User: An asparagine sits among largely hydrophobic neighbors at a site on a bacterial DUF302 domain-containing protein. What does a minibinder need there?

Target: MRYGRTITLDGPFEHVQRDVRQALADQGFGVLTEIDVQATLKAKLDQDIEPYLILGACNPPLAHRALGVDRSVGLLLPCNVVVRGDGDRVIVEVIDPDTMVTLTGLDAMAPVAEEAGRRLDAALGSLVGPRHGAREK

Starting binder: SSEELLEQLEEVKREARQFGYDGFARLAQRAMNILRKAMAAGDVEKAEKAAGVVINKFLIPLLQSPN

Predicted complex (target, then binder):
């Protein structure tokens, strides 16, 4: 089940995850939080999974606007970006910011969600191309 | 499926209450209400995305727990 937008990229996991971080930064998103899920599940449950990163991406002006509309939206921030291995490929998944509108029920959230979506789409779009041999979905 | 997402949201609500994360419990309930309305209306796409967001966001605090 998809929770947002997904792309699949060719290339080594470490190269792709660095490119993802740069693509987010180019669009004004800093990575505020990061979870190495592979390492965490190994340490806590002795379970082995593929390389799996959850990055918490934040554009501070957009976050400030979103909090100005509804303080409880902080439960949905920062925007999660998943980078996970899939054999010789890497899957990148980004939360759809329109969910802030759906979950708050506030039309005033729509402009913030739209701008966040536009920038995240641009970040994903910059990763799709000859460098990675990616296919958009 | 929508029904699988409702089951996952109920579990999120239950676990959030167990750990004292009342904000997440209320968020999970809100997502369930939105999804049930969407199922009755026959247009579930936005509600299913919202459900997924809530489920995914709850995972973060559990992974970062010191336990």
């Amino acid at each position: 089940m998809r929770y947002g937008r997904t792309i699949t990229l060719d290339g080594p996991f470490e190269h792709v995850q660095r490119d993802v971080r740069q693509a987010l930064a180019d669009q004004g998103f800093g990575v505020l939080t990061e979870i190495d899920v592979q390492a965490t599940l190994k340490a806590k449950l002795d379970q082995d999974i593929e390389p799996y990163l959850i990055l918490g991406a934040c554009n501070p002006p957009l976050a400030h606007r979103a909090l100005g509309v509804d303080r409880s939206v902080g439960l949905l921030l920062p925007c999660n970006v998943v980078v996970r291995g899939d054999g010789d490929r890497v899957i990148v998944e980004v939360i759809d910011p329109d969910t802030m509108v759906t979950l708050t029920g506030l039309d005033a959230m729509a402009p913030v969600a739209e701008e966040a979506g536009r920038r995240l789409d641009a970040a994903l779009g910059s990763l799709v191309g000859p460098r990675h041999g990616a296919r958009e979905k | 499926s929508s029904e699988e997402l409702l089951e996952q949201l109920e579990e999120v609500k239950r676990e959030a209450r167990q750990f004292g994360y009342d904000g997440f419990a209320r968020l999970a309930q809100r997502a369930m209400n939105i999804l049930r309305k969407a199922m009755a209306a026959g247009d579930v796409e936005k509600a299913e995305k919202a459900a997924g967001v809530v489920i995914n966001k709850f995972l973060i605090p559990l992974l970062q727990s010191p336990n």

Advisor: That asparagine is the target's N80, on a strand facing the binder's third helix. Every structure here is modelled, and every effect on binding is a computational judgment of that model, not a measurement.

User: What happens with N56→F in helix 3 and S65→E in the tail loop?

Advisor: The pair is computed to be strongly favorable and becomes the running best. Binder N56 hydrogen-bonds to target N80, whereas F56 nestles among target Y3, I54, N80, V82 and I95. Binder K49 also gains contact with Y3. Position 65 keeps its backbone hydrogen bond to target K44, so filling a mostly hydrophobic pocket is the likelier explanation, though neither swap is isolated.

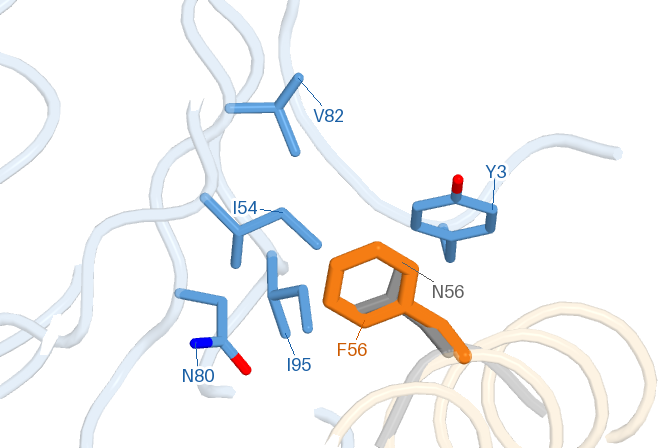
N56→F beside target Y3, I54, N80, V82 and I95, with the old side chain gray, the new one orange and the target blue. Only one of the repeated predictions is pictured each time, with dashes for its possible hydrogen bonds; some don't hold up in repeat predictions, and the text doesn't count them.

User: And F24→L in helix 2, with E65→W?

Advisor: This step is predicted to be very harmful and is dropped. Binder F24 rests against target L75, which the smaller leucine hardly reaches. W65 retains the backbone bond to target K44 but removes a negative charge near that lysine. Either loss could matter.

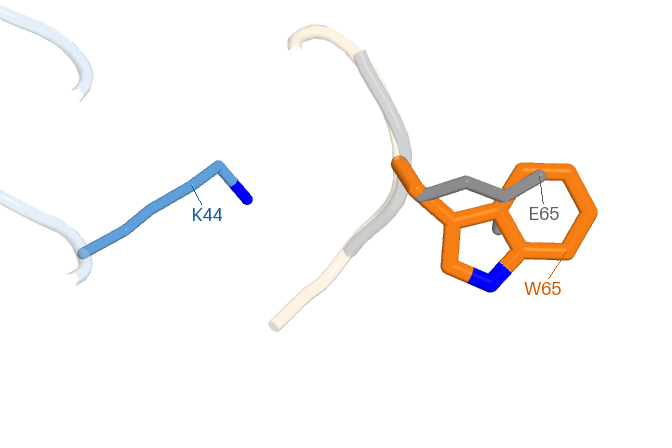
E65→W beside target K44.

User: What about V54→I and K57→F in helix 3, plus N67→D at the tail's end?

Advisor: They are computed to be highly unfavorable, so the running best stands. Binder V54 meets target L103, and N67 grazes target K44. Binder K57 lies against target L76 and hydrogen-bonds to N80 and the backbone of L76 and P78. Phenylalanine cannot supply those bonds, a plausible cost, but the variant has no reliable placement to inspect.

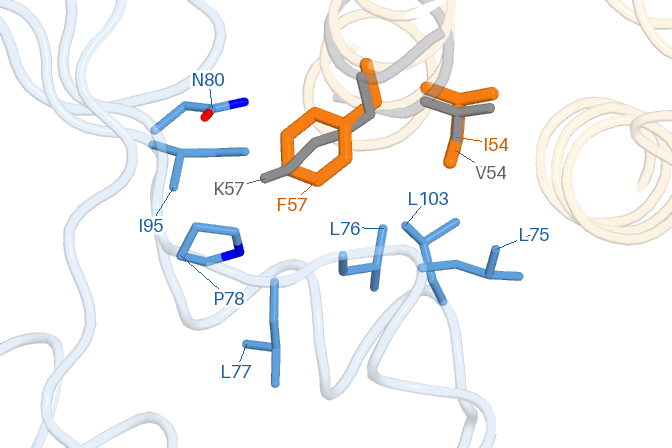
K57→F and V54→I with target L76, P78, N80 and L103.

User: How do G23→K, R30→T and P61→L fare?

Advisor: Together they are predicted to be helpful, and all three carry forward. In binder helix 2, position 23 still only brushes target L75, while T30 gives up arginine's hydrogen bonds to the backbone of target L103 and T104. Position 61, in helix 3, has no lasting contact either way. Binder F24 loosens from L75, and I60 shifts from target I35 to I54. These contacts do not explain the gain; replacing glycine and proline may steady the helices.

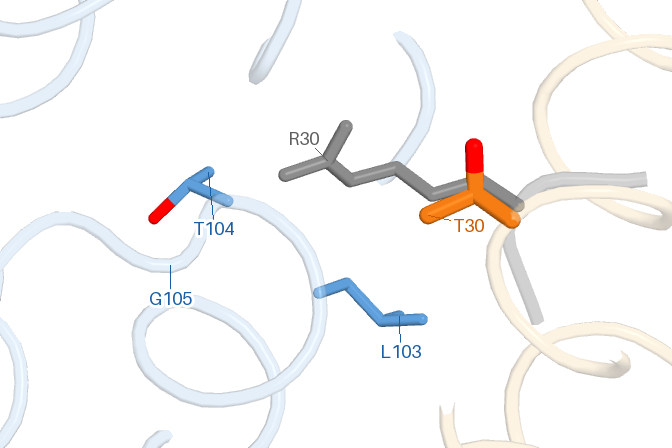
R30→T beside target L103, T104 and G105.

User: What comes of F24→W with F56→N?

Advisor: The combination is computed to be strongly unfavorable and is discarded. Binder W24 restores contact with target L75, but N56 only skims target Y3 and N80. Emptying the phenylalanine's pocket probably outweighs anything tryptophan adds.

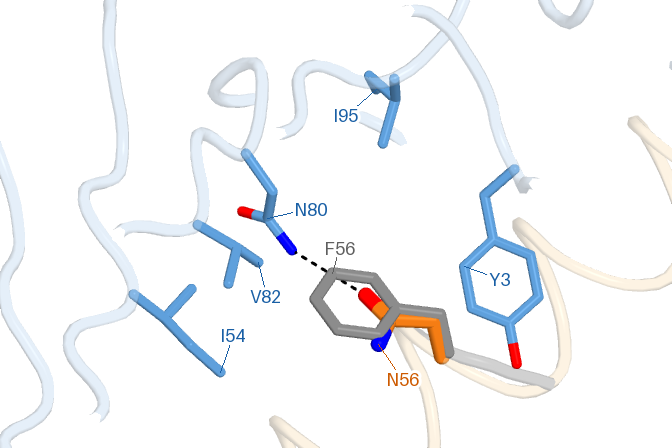
F56→N among target Y3, I54, N80, V82 and I95.

User: And I34→Y in helix 2, alongside K57→L?

Advisor: These swaps are predicted to be very harmful, and neither stays. Binder I34 touches target T102 and L103, while tyrosine keeps only T102. Binder L57 still leans on target L76 but loses lysine's hydrogen bonds, suggesting that hydrophobic contact alone is insufficient there.

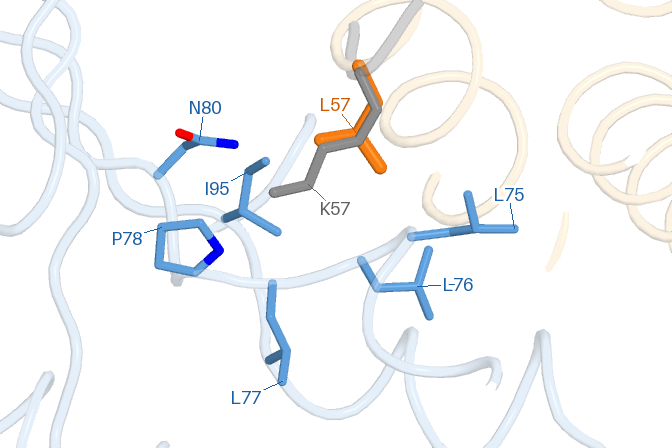
K57→L near target L76, P78 and N80.

User: What do K46→L and I60→D do in helix 3?

Advisor: Their effect is computed to be highly unfavorable, leaving the running best unchanged. Binder position 46 goes from grazing target T102 to resting on D98 and T102. Binder D60 trades target I54 for I35 and a hydrogen bond to N80, while binder F56 loses target I95. That new bond may not repay the cost of putting a charge in hydrophobic surroundings.

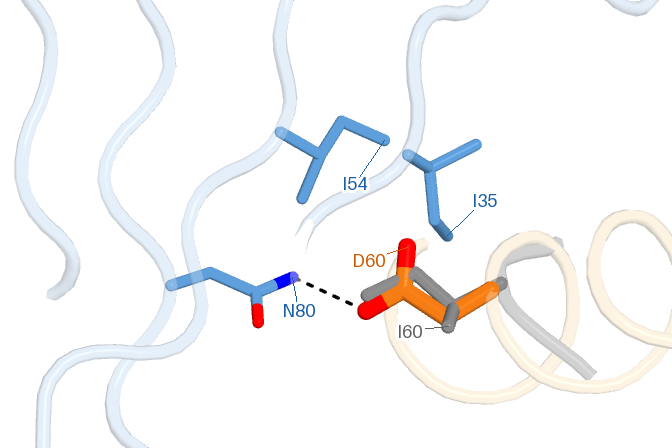
I60→D with target I35, I54 and N80.

User: How about K23→L, K57→A and L63→Y?

Advisor: This set is predicted to be severely harmful and is not kept. Beforehand, binder K23 brushes target L75, and L63, late in helix 3, lightly meets a patch including target I35, V37 and L41. The variant's position is uncertain, but alanine cannot replace K57's hydrogen bonds, which may explain the loss.

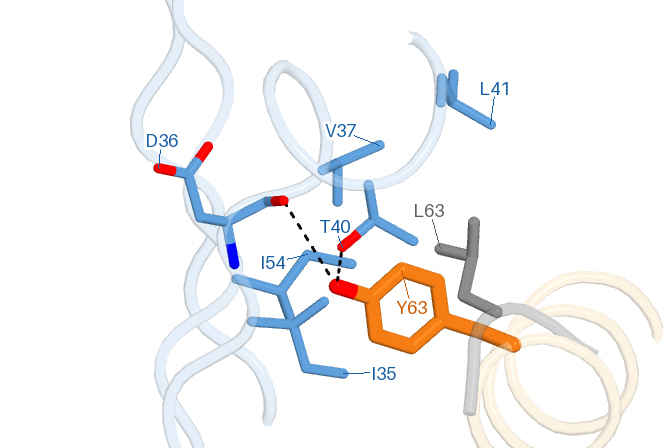
L63→Y near target I35, V37, T40 and L41.

User: And A50→G in helix 3, with F56→N?

Advisor: Computed to be strongly unfavorable, the pair is set aside. Binder A50 sits against target T102 and L103, whereas glycine makes only faint contact and may loosen the helix. Binder N56 touches target Y3 and hydrogen-bonds to N80, apparently a poor exchange for the ring's broad fit.

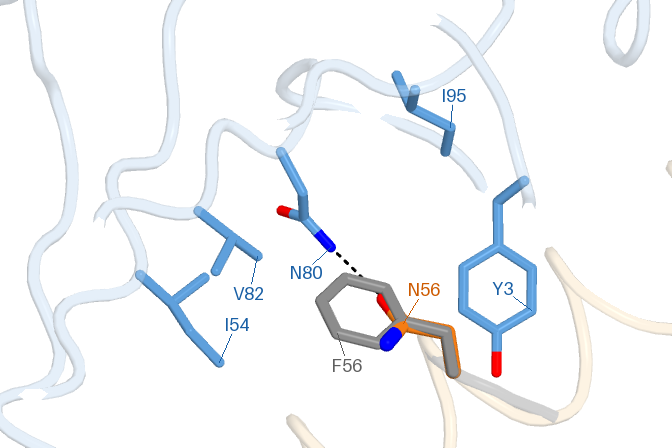
F56→N beside target Y3, N80, V82 and I95.

User: What follows from K57→P and Q64→K, both in helix 3?

Advisor: The step is predicted to be very harmful, so the running best holds. No dependable arrangement emerges, leaving the fate of binder Q64's contact with target I35 unknown. Proline lacks lysine's hydrogen-bonding tip and probably distorts the helix too.

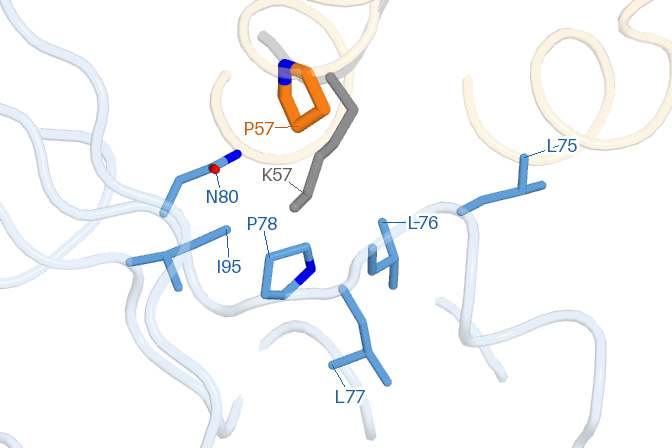
K57→P beside target L76, L77, P78 and N80.

User: And K57→R, L63→R and N67→F?

Advisor: These are computed to be highly unfavorable and are dropped. The model cannot settle this binder on the target, so contacts offer no explanation. Arginine keeps K57's charge, but its broader tip may fit the target loop poorly. The other swaps alter light contacts, with binder R63 bringing charge toward target V37, L41 and K44.

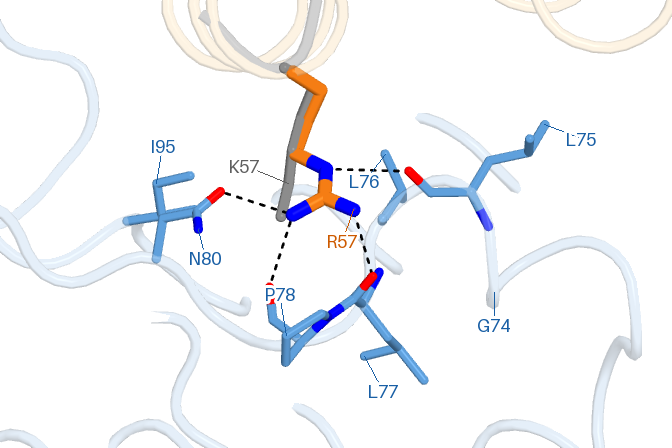
K57→R near target L75, L76, P78 and N80.

User: What about A50→P, F56→S and E65→Y?

Advisor: The trio is predicted to be severely harmful and goes no further. Binder P50 adds target T99 to alanine's contacts, though it may strain the helix, and Y65 preserves the backbone bond to target K44. Binder S56 retains none of the ring's steady contacts, again pointing to a vacant pocket.

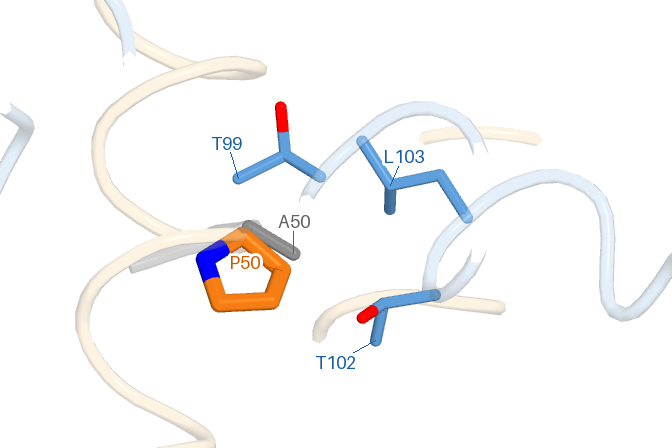
A50→P with target T99, T102 and L103.

User: How does L27→K in helix 2 fare with K46→I and E65→L?

Advisor: The result is computed to be strongly unfavorable, and none is retained. Binder L27 spans target L75 and L103, while lysine keeps only L75. Position 46 stays in light contact, and L65 keeps the backbone bond to target K44. Adding charge beside the leucines, or removing it near K44, could be responsible.

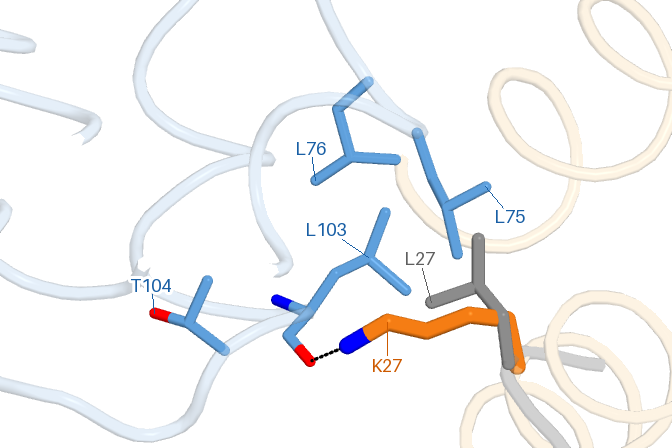
L27→K beside target L75, L76, L103 and T104.

User: And A50→I, F56→V and L63→Q?

Advisor: They are predicted to be very harmful, so the running best remains. With no trustworthy bound structure, reasons are tentative: isoleucine may crowd target T102 and L103, valine may underfill the pocket beside target Y3, and glutamine puts a polar group near target V37 and L41.

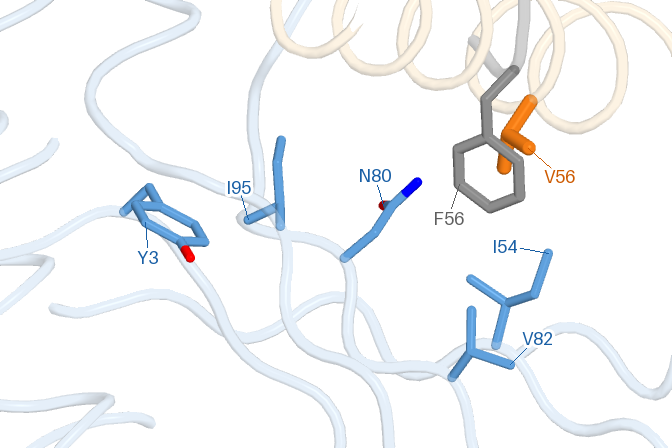
F56→V among target Y3, I54, N80, V82 and I95.

User: What happens with K57→V, Q64→A and, in the tail, P66→T?

Advisor: This step is computed to be highly unfavorable and is discarded. Binder V57 merely grazes target L75 and N80, without lysine's hydrogen bonds. Binder A64 loses target I35, and T66 loses a faint touch on target K44. Given the other swaps at 57, the missing lysine is the leading suspect.

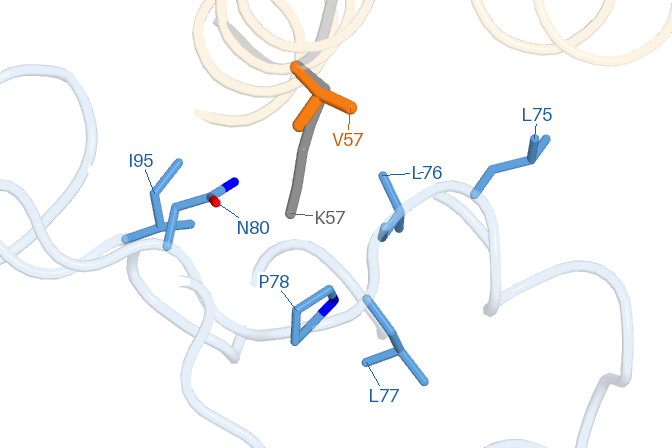
K57→V near target L75, L76, P78 and N80.

User: And G52→L in helix 3, with F56→Y?

Advisor: The pair is predicted to be very harmful and is not adopted. Binder L52 presses against target Y3, which glycine only brushes. Binder Y56 keeps target Y3, N80 and I95 but loses I54 and V82. Its hydroxyl may suit the pocket poorly, or the leucine may displace the ring.

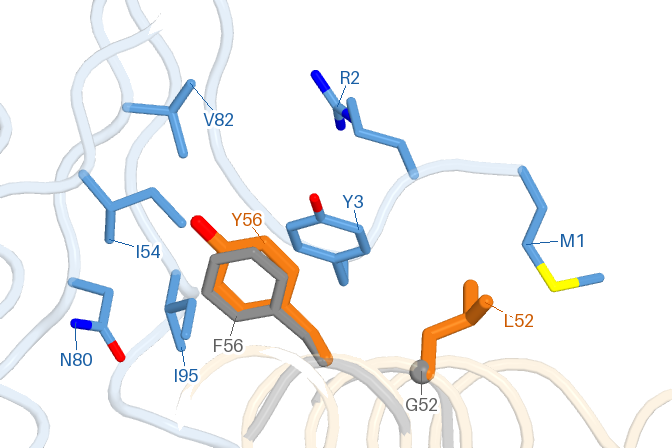
F56→Y and G52→L with target Y3, I54, N80, V82 and I95.

User: Which design comes out best, and what does this target want?

Advisor: The best carries G23→K, R30→T, N56→F, P61→L and S65→E. It is computed to be far more favorable than the start, with a confidently modelled interface.

Final binder: SSEELLEQLEEVKREARQFGYDKFARLAQTAMNILRKAMAAGDVEKAEKAAGVVIFKFLILLLQEPN

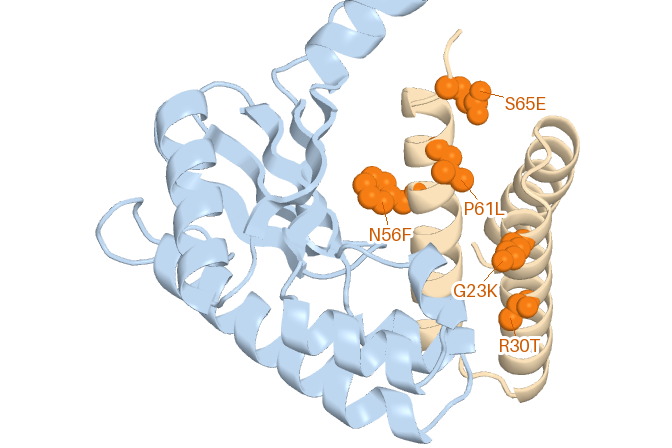
The final complex, with the target pale blue, the binder pale orange and side chains changed from the start as orange spheres.

The predictions favor an interface carried by binder helix 3, with phenylalanine at 56 filling the pocket beside target N80 and lysine at 57 bonding to N80 and the neighboring loop backbone. Around them, they favor nonpolar side chains: binder L27, I34, A50 and V54 around target L103, V53 against target I95 and T99, and I60 against target I54. The favored design also keeps binder K49's salt bridge to target D96, Q64 against target I35, and E65's backbone bond to target K44.

Because the swaps come in groups, individual preferences remain inferences. The predictions argue against replacing K57, even with arginine, against smaller or more polar residues at 56, against charge at 27 or 60, and against glycine or proline at helical position 50.